A minibinder for ATP synthase subunit delta

The target is ATP synthase subunit delta from an unclassified Candidatus Saccharibacteria organism, or possibly one domain of it. Its site combines a β-strand, open to backbone pairing, with helices bearing hydrophobic and charged side chains.

Target sequence: MAPEPETAKPAKTAMKLPVLVSSPVDVGRLVRELQVIDESMLQLKLRKGTAAVRLPKTSQLMDQTAQLNKLNLLHVADRKQLQTFLETVVAKAPVLHISFSADPSVPFIEKLITWLRREIHPQILLTIGLQPNTGAGCMVRSTNHYFDFTLRKKFADNHQLLLDKLAPKAGKT

Starting binder: DFDFAEMISVRGGKVYVPASPNFSFFLELLDIAENREARRRLSRRELRIAERLYRRFQRQFKRALLRPFARQ

Here is the predicted structure of the unmutated complex.
């Protein structure tokens, strides 16, 4: 007998990571939490003899992951699909380590990881390091206002240099 | 020259991008590409140059990052 979900579930193998799940540590937390959920559901099934009617409390990471992929974690099939996906990410996802001179803002990191997954690799993971001897663009980012001012100055400085390189004959005899 | 490939190293299956003025400048260009307010602060000429440089860095960045992972 064929399984019932032959047509009902368009949620395919092309699963995605939410922005909040940005690093290998975050993925590991999801793997461990999913194991806890599986054990909890099995325990409830054994006690009641029927399917569990509610999940144990889930983390924000798990909630966003399930929501993004349209998963119902009460269903064994959905948990299995997620487990397979997370194991693939653990085994094969590229990891990028970027060093900053000061902690980048959360909104900036969200833009960066969104861009990386759109333009580079859909499962790319990011780790952040600090390297205090860095140039002005990666220096202290304690306020968005200060960063915006520094960004405009750096673009102006590099804009002029770039203009000189892109149009070198204009400035020569 | 903005050669992004010189700034990338691979160790232990991870790709490292150390902090640098060139990478900082790329991040500024990325912010301009993704932020309508930032784009409105620039002249038409500045936007053309920023877009050209952004595509150049983007291409170099993709090439450098995907090379270690292309076999996976």
């Amino acid at each position: 007998m064929a399984p019932e979900p032959e047509t009902a579930k368009p949620a395919k193998t092309a699963m995605k990571l939410p922005v909040l799940v940005s690093s290998p540590v975050d993925v590991g937390r999801l793997v461990r939490e999913l194991q806890v959920i599986d054990e909890s559901m099995l325990q409830l099934k054994l006690r009641k003899g029927t399917a569990a009617v509610r999940l144990p409390k889930t983390s924000q990471l798990m909630d966003q992951t399930a929501q993004l992929n349209k998963l119902n974690l009460l269903h064994v099939a959905d948990r299995k699909q997620l487990q397979t996906f997370l194991e693939t990410v653990v085994a094969k996802a590229p990891v990028l380590h970027i060093s900053f001179s000061a902690d980048p803002s959360v909104p900036f990191i969200e833009k960066l990881i969104t861009w990386l997954r759109r333009e580079i690799h859909p499962q790319i993971l990011l780790t952040i390091g600090l390297q205090p001897n860095t140039g002005a663009g990666c220096m202290v980012r304690s306020t968005n206002h200060y960063f915006d001012f520094t960004l405009r100055k750096k673009f102006a400085d590099n804009h002029q240099l770039l203009l000189d390189k892109l149009a070198p004959k204009a400035g020569k005899t | 020259d903005f050669d992004f490939a010189e700034m990338i190293s691979v160790r232990g299956g991870k790709v490292y991008v150390p902090a640098s003025p060139n990478f900082s400048f790329f991040l500024e260009l990325l912010d301009i590409a993704e932020n309508r307010e930032a784009r409105r602060r620039l002249s038409r000429r500045e936007l053309r140059i920023a877009e050209r440089l952004y595509r150049r860095f983007q291409r170099q960045f993709k090439r450098a990052l995907l090379r270690p992972f292309a076999r996976q």

All structures and binding outcomes here are computed predictions, not measurements.

The 72-residue binder starts with its second strand paired against target Val95, His97 and Ser99, while its first and third helices meet the surface around target Trp115. Below, residues numbered up to 72 belong to the binder and higher numbers to the target. Each variant is made from, and compared with, the best design so far, called the parent.

1. The substitutions p.Tyr16Asp and p.Glu28Asp alter a strand tyrosine resting on target His97 and a first-helix glutamate lying against Leu151. The variant comes out behind in the prediction and is dropped. It has no reliable modelled placement, so its contacts are unknown. Losing the aromatic ring may matter, particularly as aspartate suits strands poorly.

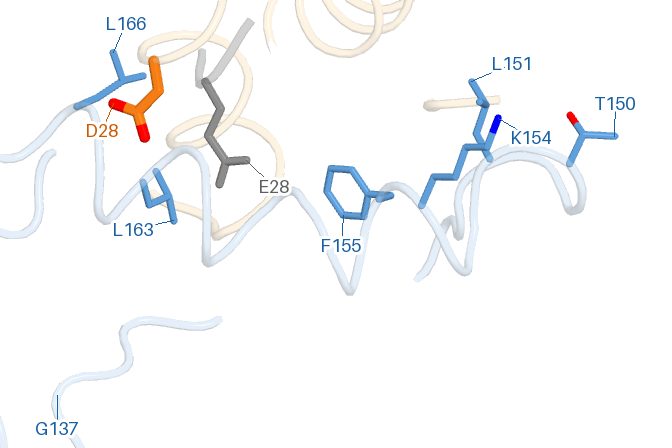
Binder p.Glu28Asp near target Thr150, Leu151 and Lys154, with the old side chain gray, the new one orange and target residues blue. Here and below, any dashes link polar atoms that lie close in one sampled model; the description keeps to bonds found in a majority of the models.

2. Here p.Glu28Asp, at the Leu151 contact, accompanies p.Phe25Val, which replaces a first-helix ring grazing Lys154 and Phe155. The prediction is about level, and the parent stays. The binder shifts: Val25 meets Lys154 and Leu162, Asp28 skims Thr150 and Leu151, and Glu46 leaves Phe155. Gains and losses may cancel, and the tolerance of Asp28 here casts suspicion on Asp16 in variant 1.

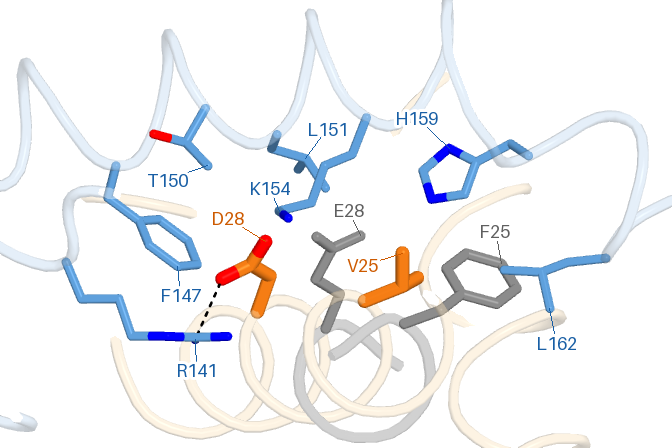
Binder p.Glu28Asp and p.Phe25Val with target Thr150, Leu151, Lys154 and Leu162.

3. With p.Lys14Glu and p.Glu28Gln, a strand residue on Val95 reverses its charge and the residue on Leu151 becomes neutral. This variant comes out ahead and becomes the parent. Glu14 keeps Val95 and hydrogen-bonds to His97, Gln28 lies against Phe147, and Arg56 gains a hydrogen bond to the Lys165 backbone. A carboxylate is a plausible partner for histidine, though either substitution could contribute.

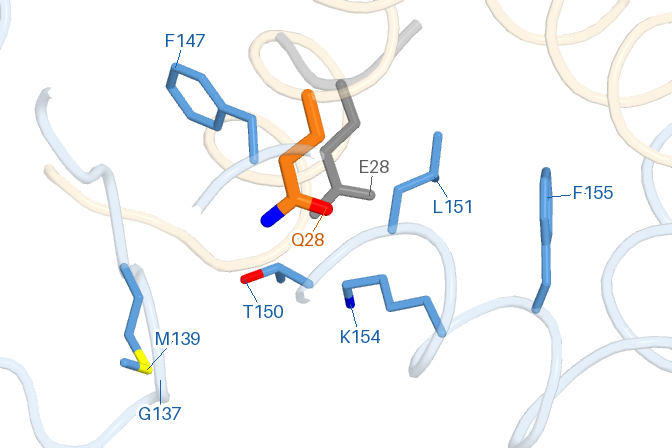
Binder p.Glu28Gln with target Phe147, Thr150 and Leu151.

4. Next, p.Glu14Arg replaces the glutamate touching Val95 and His97, and p.Ser24Ile replaces a first-helix serine that brushes Met139 and Val140. The pair falls behind the parent. Arg14 retains Val95 but loses His97, while Ile24 finds no lasting partner. The missing hydrogen bond is a likely cost.

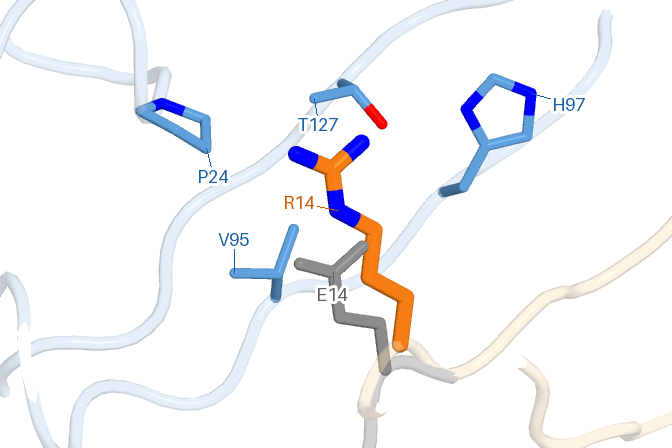
Binder p.Glu14Arg with target Val95 and His97.

5. The substitution p.Glu14Lys returns lysine to the position beside Val95 and His97, while p.Phe25Trp enlarges a ring now contacting Leu151, Lys154 and Leu162. The prediction puts this variant behind. Lys14 touches Val95 alone, Trp25 meets Phe155, and the shifted binder loses its Ala50–Phe155 and Arg56–Lys165 contacts. Both positive residues at position 14 lack the His97 bond, which suggests a preference for glutamate, although tryptophan's bulk may also hurt.

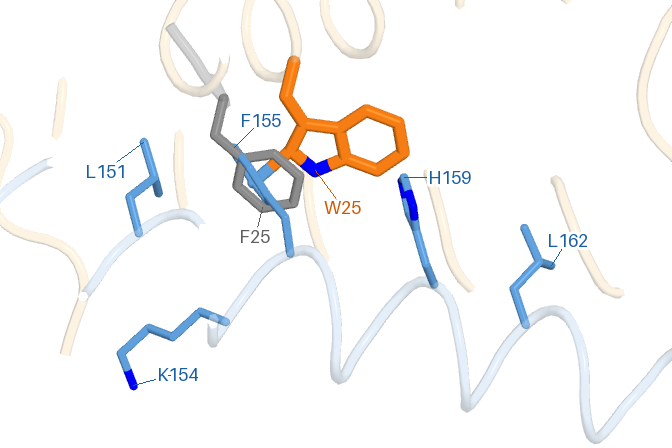
Binder p.Phe25Trp with target Leu151, Lys154, Phe155 and Leu162.

6. In p.Ala19Thr, the old loop residue sits against Ser99 and Gln131. In the accompanying p.Asp31Asn, the old first-helix residue forms a salt bridge with Lys111 and touches Phe147. The variant lands far behind, with no dependable bound arrangement. Branched threonine may crowd the loop, and neutral asparagine cannot form the salt bridge, but the two effects cannot be separated.

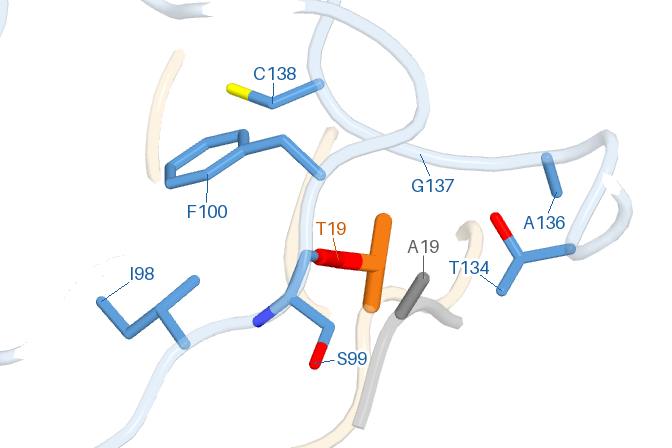
Binder p.Ala19Thr with target Ile98, Ser99 and Phe100.

7. The pair p.Pro18Thr and p.Gln58Tyr changes a loop proline skimming Ser99 and a third-helix glutamine that rests on Trp115 and hydrogen-bonds to Glu119. It comes out behind. Thr18 still skims Ser99, and Tyr58 keeps both interactions while adding packing against Glu119. The contacts do not explain the setback.

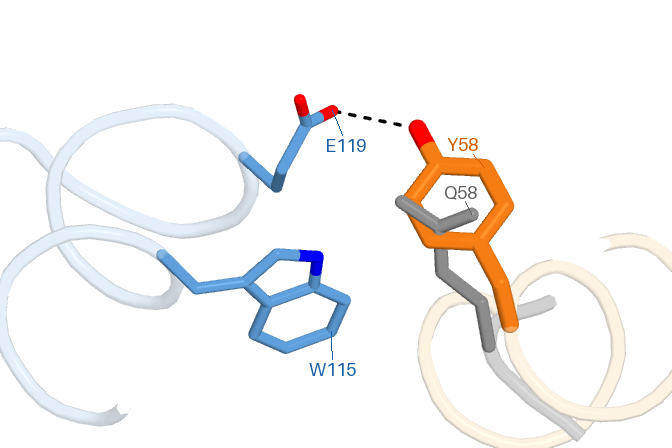
Binder p.Gln58Tyr with target Trp115 and Glu119.

8. Here p.Val17Thr alters a strand residue whose backbone pairs with His97 and Ser99, and p.Leu27Ile alters a first-helix residue against Phe100 and Phe108. The prediction places the variant far behind and cannot position it with confidence. Threonine may bring a hydroxyl into nonpolar surroundings, and isoleucine's branch near the backbone may fit the helix less well.

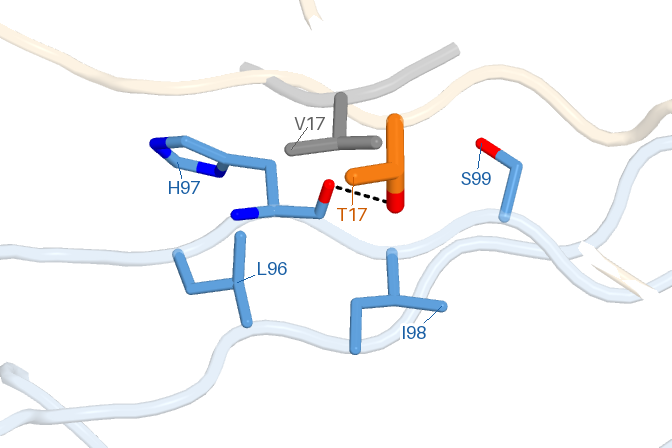
Binder p.Val17Thr with target Leu96, His97, Ile98 and Ser99.

9. The single substitution p.Leu53Glu puts a charge where the third helix touches Leu162 and Leu166. The result is roughly even, so variant 3 remains the parent. Glu53 has no persistent contact and Arg56 loses its bond to Lys165, but Tyr16 gains a hydrogen bond to His97. The leucine's packing seems dispensable here, or is offset at the strand.

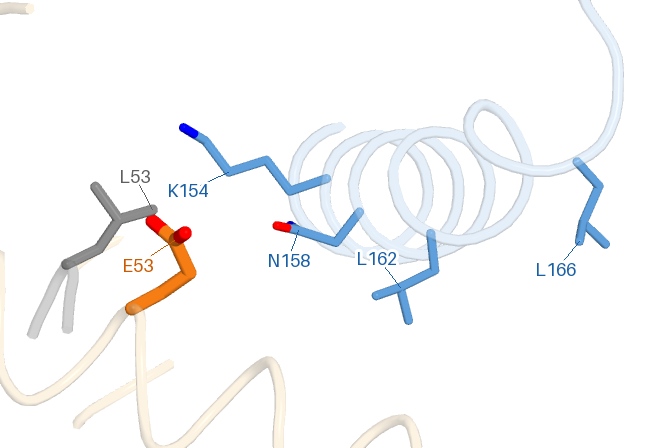
Binder p.Leu53Glu with target Leu162 and Leu166.

10. Another single substitution, p.Asn35Asp, adds a charge to a loop residue that scarcely reaches Asn144. It comes out ahead and is carried forward. Asp35 lies against Lys111 and forms a salt bridge with it. That pairing apparently outweighs the loss of an Arg41–Asp148 salt bridge and of a hydrogen bond from Lys62 to the Glu119 backbone.

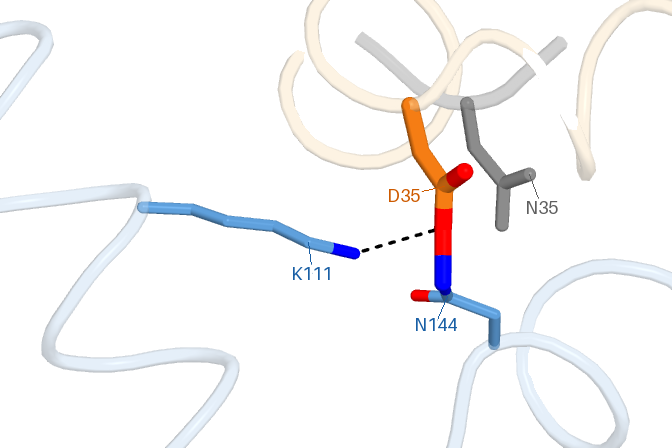
Binder p.Asn35Asp with target Lys111 and Asn144.

11. Together, p.Glu34Ile and p.Tyr54Leu replace a first-helix glutamate salt-bridged to Arg118 and a third-helix tyrosine hydrogen-bonded to Trp115. The variant finishes behind and is set aside. Ile34 contacts Pro107, Phe108 and Lys111, but Leu54 has no stable partner, and Phe26 also leaves Trp115. Poorer coverage of that tryptophan may be responsible, though neither substitution is tested alone.

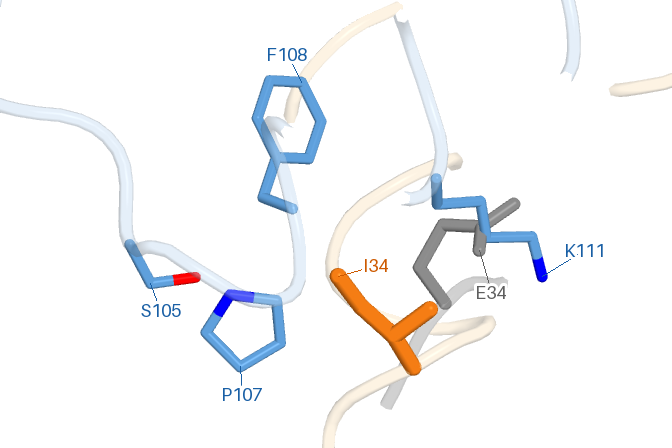
Binder p.Glu34Ile with target Pro107, Phe108 and Lys111, the old binder overlaid on the new pose.

12. Now p.Leu27Ala shortens the side chain on Phe100 and Phe108, while p.Glu34Met replaces the partner of Arg118. The combination moves ahead in the prediction and becomes the parent. As the binder repositions, Ala27 keeps Phe108 and Met34 lies along Lys111, Thr114 and Trp115. Phe23 also reaches Phe100, and Leu30 reaches Leu112. A small alanine and a flexible methionine may together let the helix settle into broader hydrophobic contact.

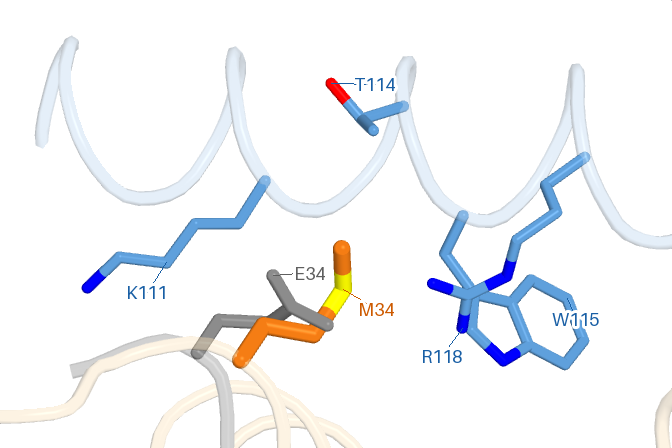
Binder p.Glu34Met with target Lys111, Thr114, Trp115 and Arg118.

13. In the third helix, p.Ala50Tyr enlarges a residue against Phe155, and p.Leu53Ile reshapes one now touching Phe155 and Asn158. This variant comes out far behind. The binder moves, leaving Tyr50 without a lasting contact, Ile53 on Leu162 and Phe25 away from Lys154. Since position 53 tolerates glutamate in an earlier parent, tyrosine's bulk is the likelier, though unproven, cause.

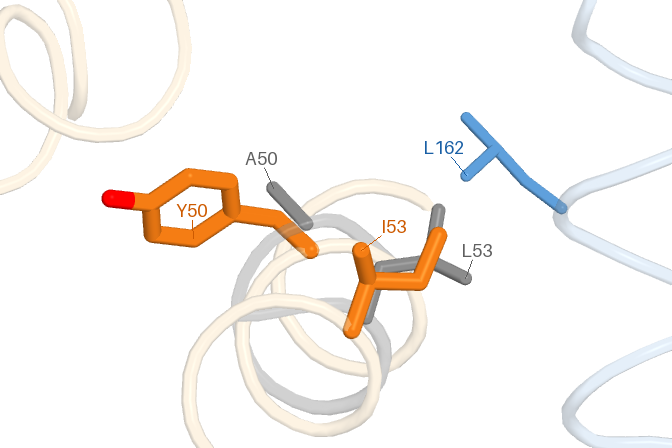
Binder p.Leu53Ile and p.Ala50Tyr with target Leu162, the old binder overlaid on the new pose.

14. The substitution p.Phe25Met removes the ring on Leu151 and Lys154, and p.Ala38Lys changes a second-helix residue with no regular target contact. The pair comes out ahead and is kept. Met25 has no steady partner, and Lys38 sits near the like-charged Lys111, so their own contacts do not explain the gain. It may be indirect: Tyr16 hydrogen-bonds to His97, Gln58 hydrogen-bonds to Trp115, and Lys62 settles against that tryptophan, although Met34 leaves it.

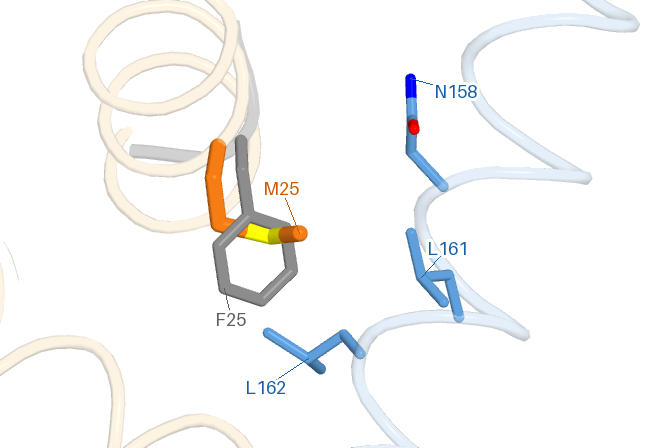
Binder p.Phe25Met with target Asn158, Leu161 and Leu162, the old binder overlaid on the new pose.

15. In p.Phe2Tyr and p.Ala19Asn, two loop residues change. Phe2 has no consistent target contact, while Ala19 touches Ser99 and Phe100 and makes backbone hydrogen bonds with Ser99 and Gln131. The prediction is essentially unchanged, and the parent stays. Tyr2 remains unengaged, and Asn19 keeps Ser99 and Phe100 but loses Gln131. Asp31 gains a backbone hydrogen bond with Lys111, while Arg56 approaches the like-charged Lys165. These changes may balance.

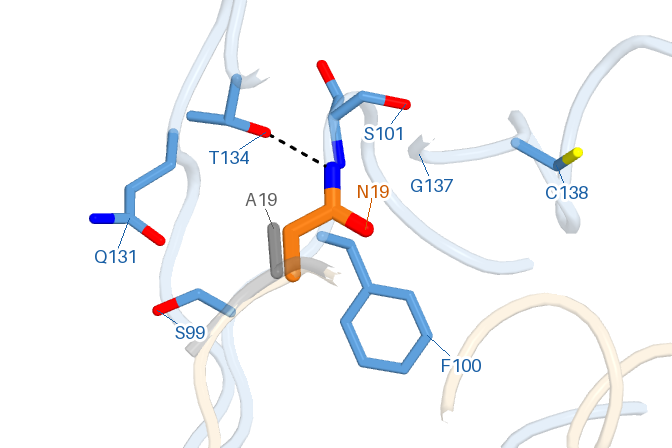
Binder p.Ala19Asn with target Ser99, Phe100 and Gln131, the old binder overlaid on the new pose.

The best design overall is variant 14, which has a confidently modelled interface and comes out far ahead of the start in the prediction. It carries p.Lys14Glu, p.Phe25Met, p.Leu27Ala, p.Glu28Gln, p.Glu34Met, p.Asn35Asp and p.Ala38Lys.

Final binder: DFDFAEMISVRGGEVYVPASPNFSMFAQLLDIAMDREKRRRLSRRELRIAERLYRRFQRQFKRALLRPFARQ

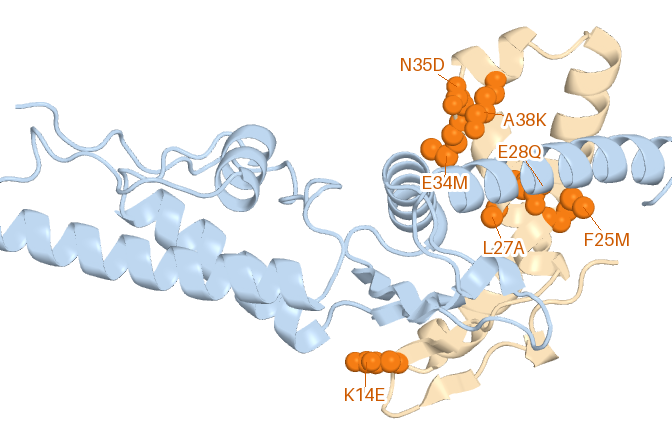
The final complex, with the target pale blue, the binder pale orange and side chains that differ from the start as orange spheres.

For this target, the predictions favor a binder strand that pairs with target Val95, His97 and Ser99 through the backbones of Val15, Val17 and the adjoining Ala19, with glutamate at 14 and tyrosine at 16 engaging His97. They favor a hydrophobic first-helix face, with Phe23, Phe26 and Leu30 covering target Phe100, Phe108, Leu112 and Trp115, and a small residue at 27 combined with methionine at 34. Aspartates at 31 and 35 suit target Lys111, and the gain at 35 is the only one traced to a single substitution. On the third helix, Tyr54, Gln58, Phe61 and Lys62 surround Trp115, while the untested Leu65, Leu66 and Phe69 cover Ile120.

Less certainly, because these substitutions come in pairs, the predictions disfavor a positive charge at 14, aspartate at 16, threonine at 17 or 19, loss of the charge at 31, tyrosine at 50 or 58, and leucine in place of the hydrogen-bonding tyrosine at 54.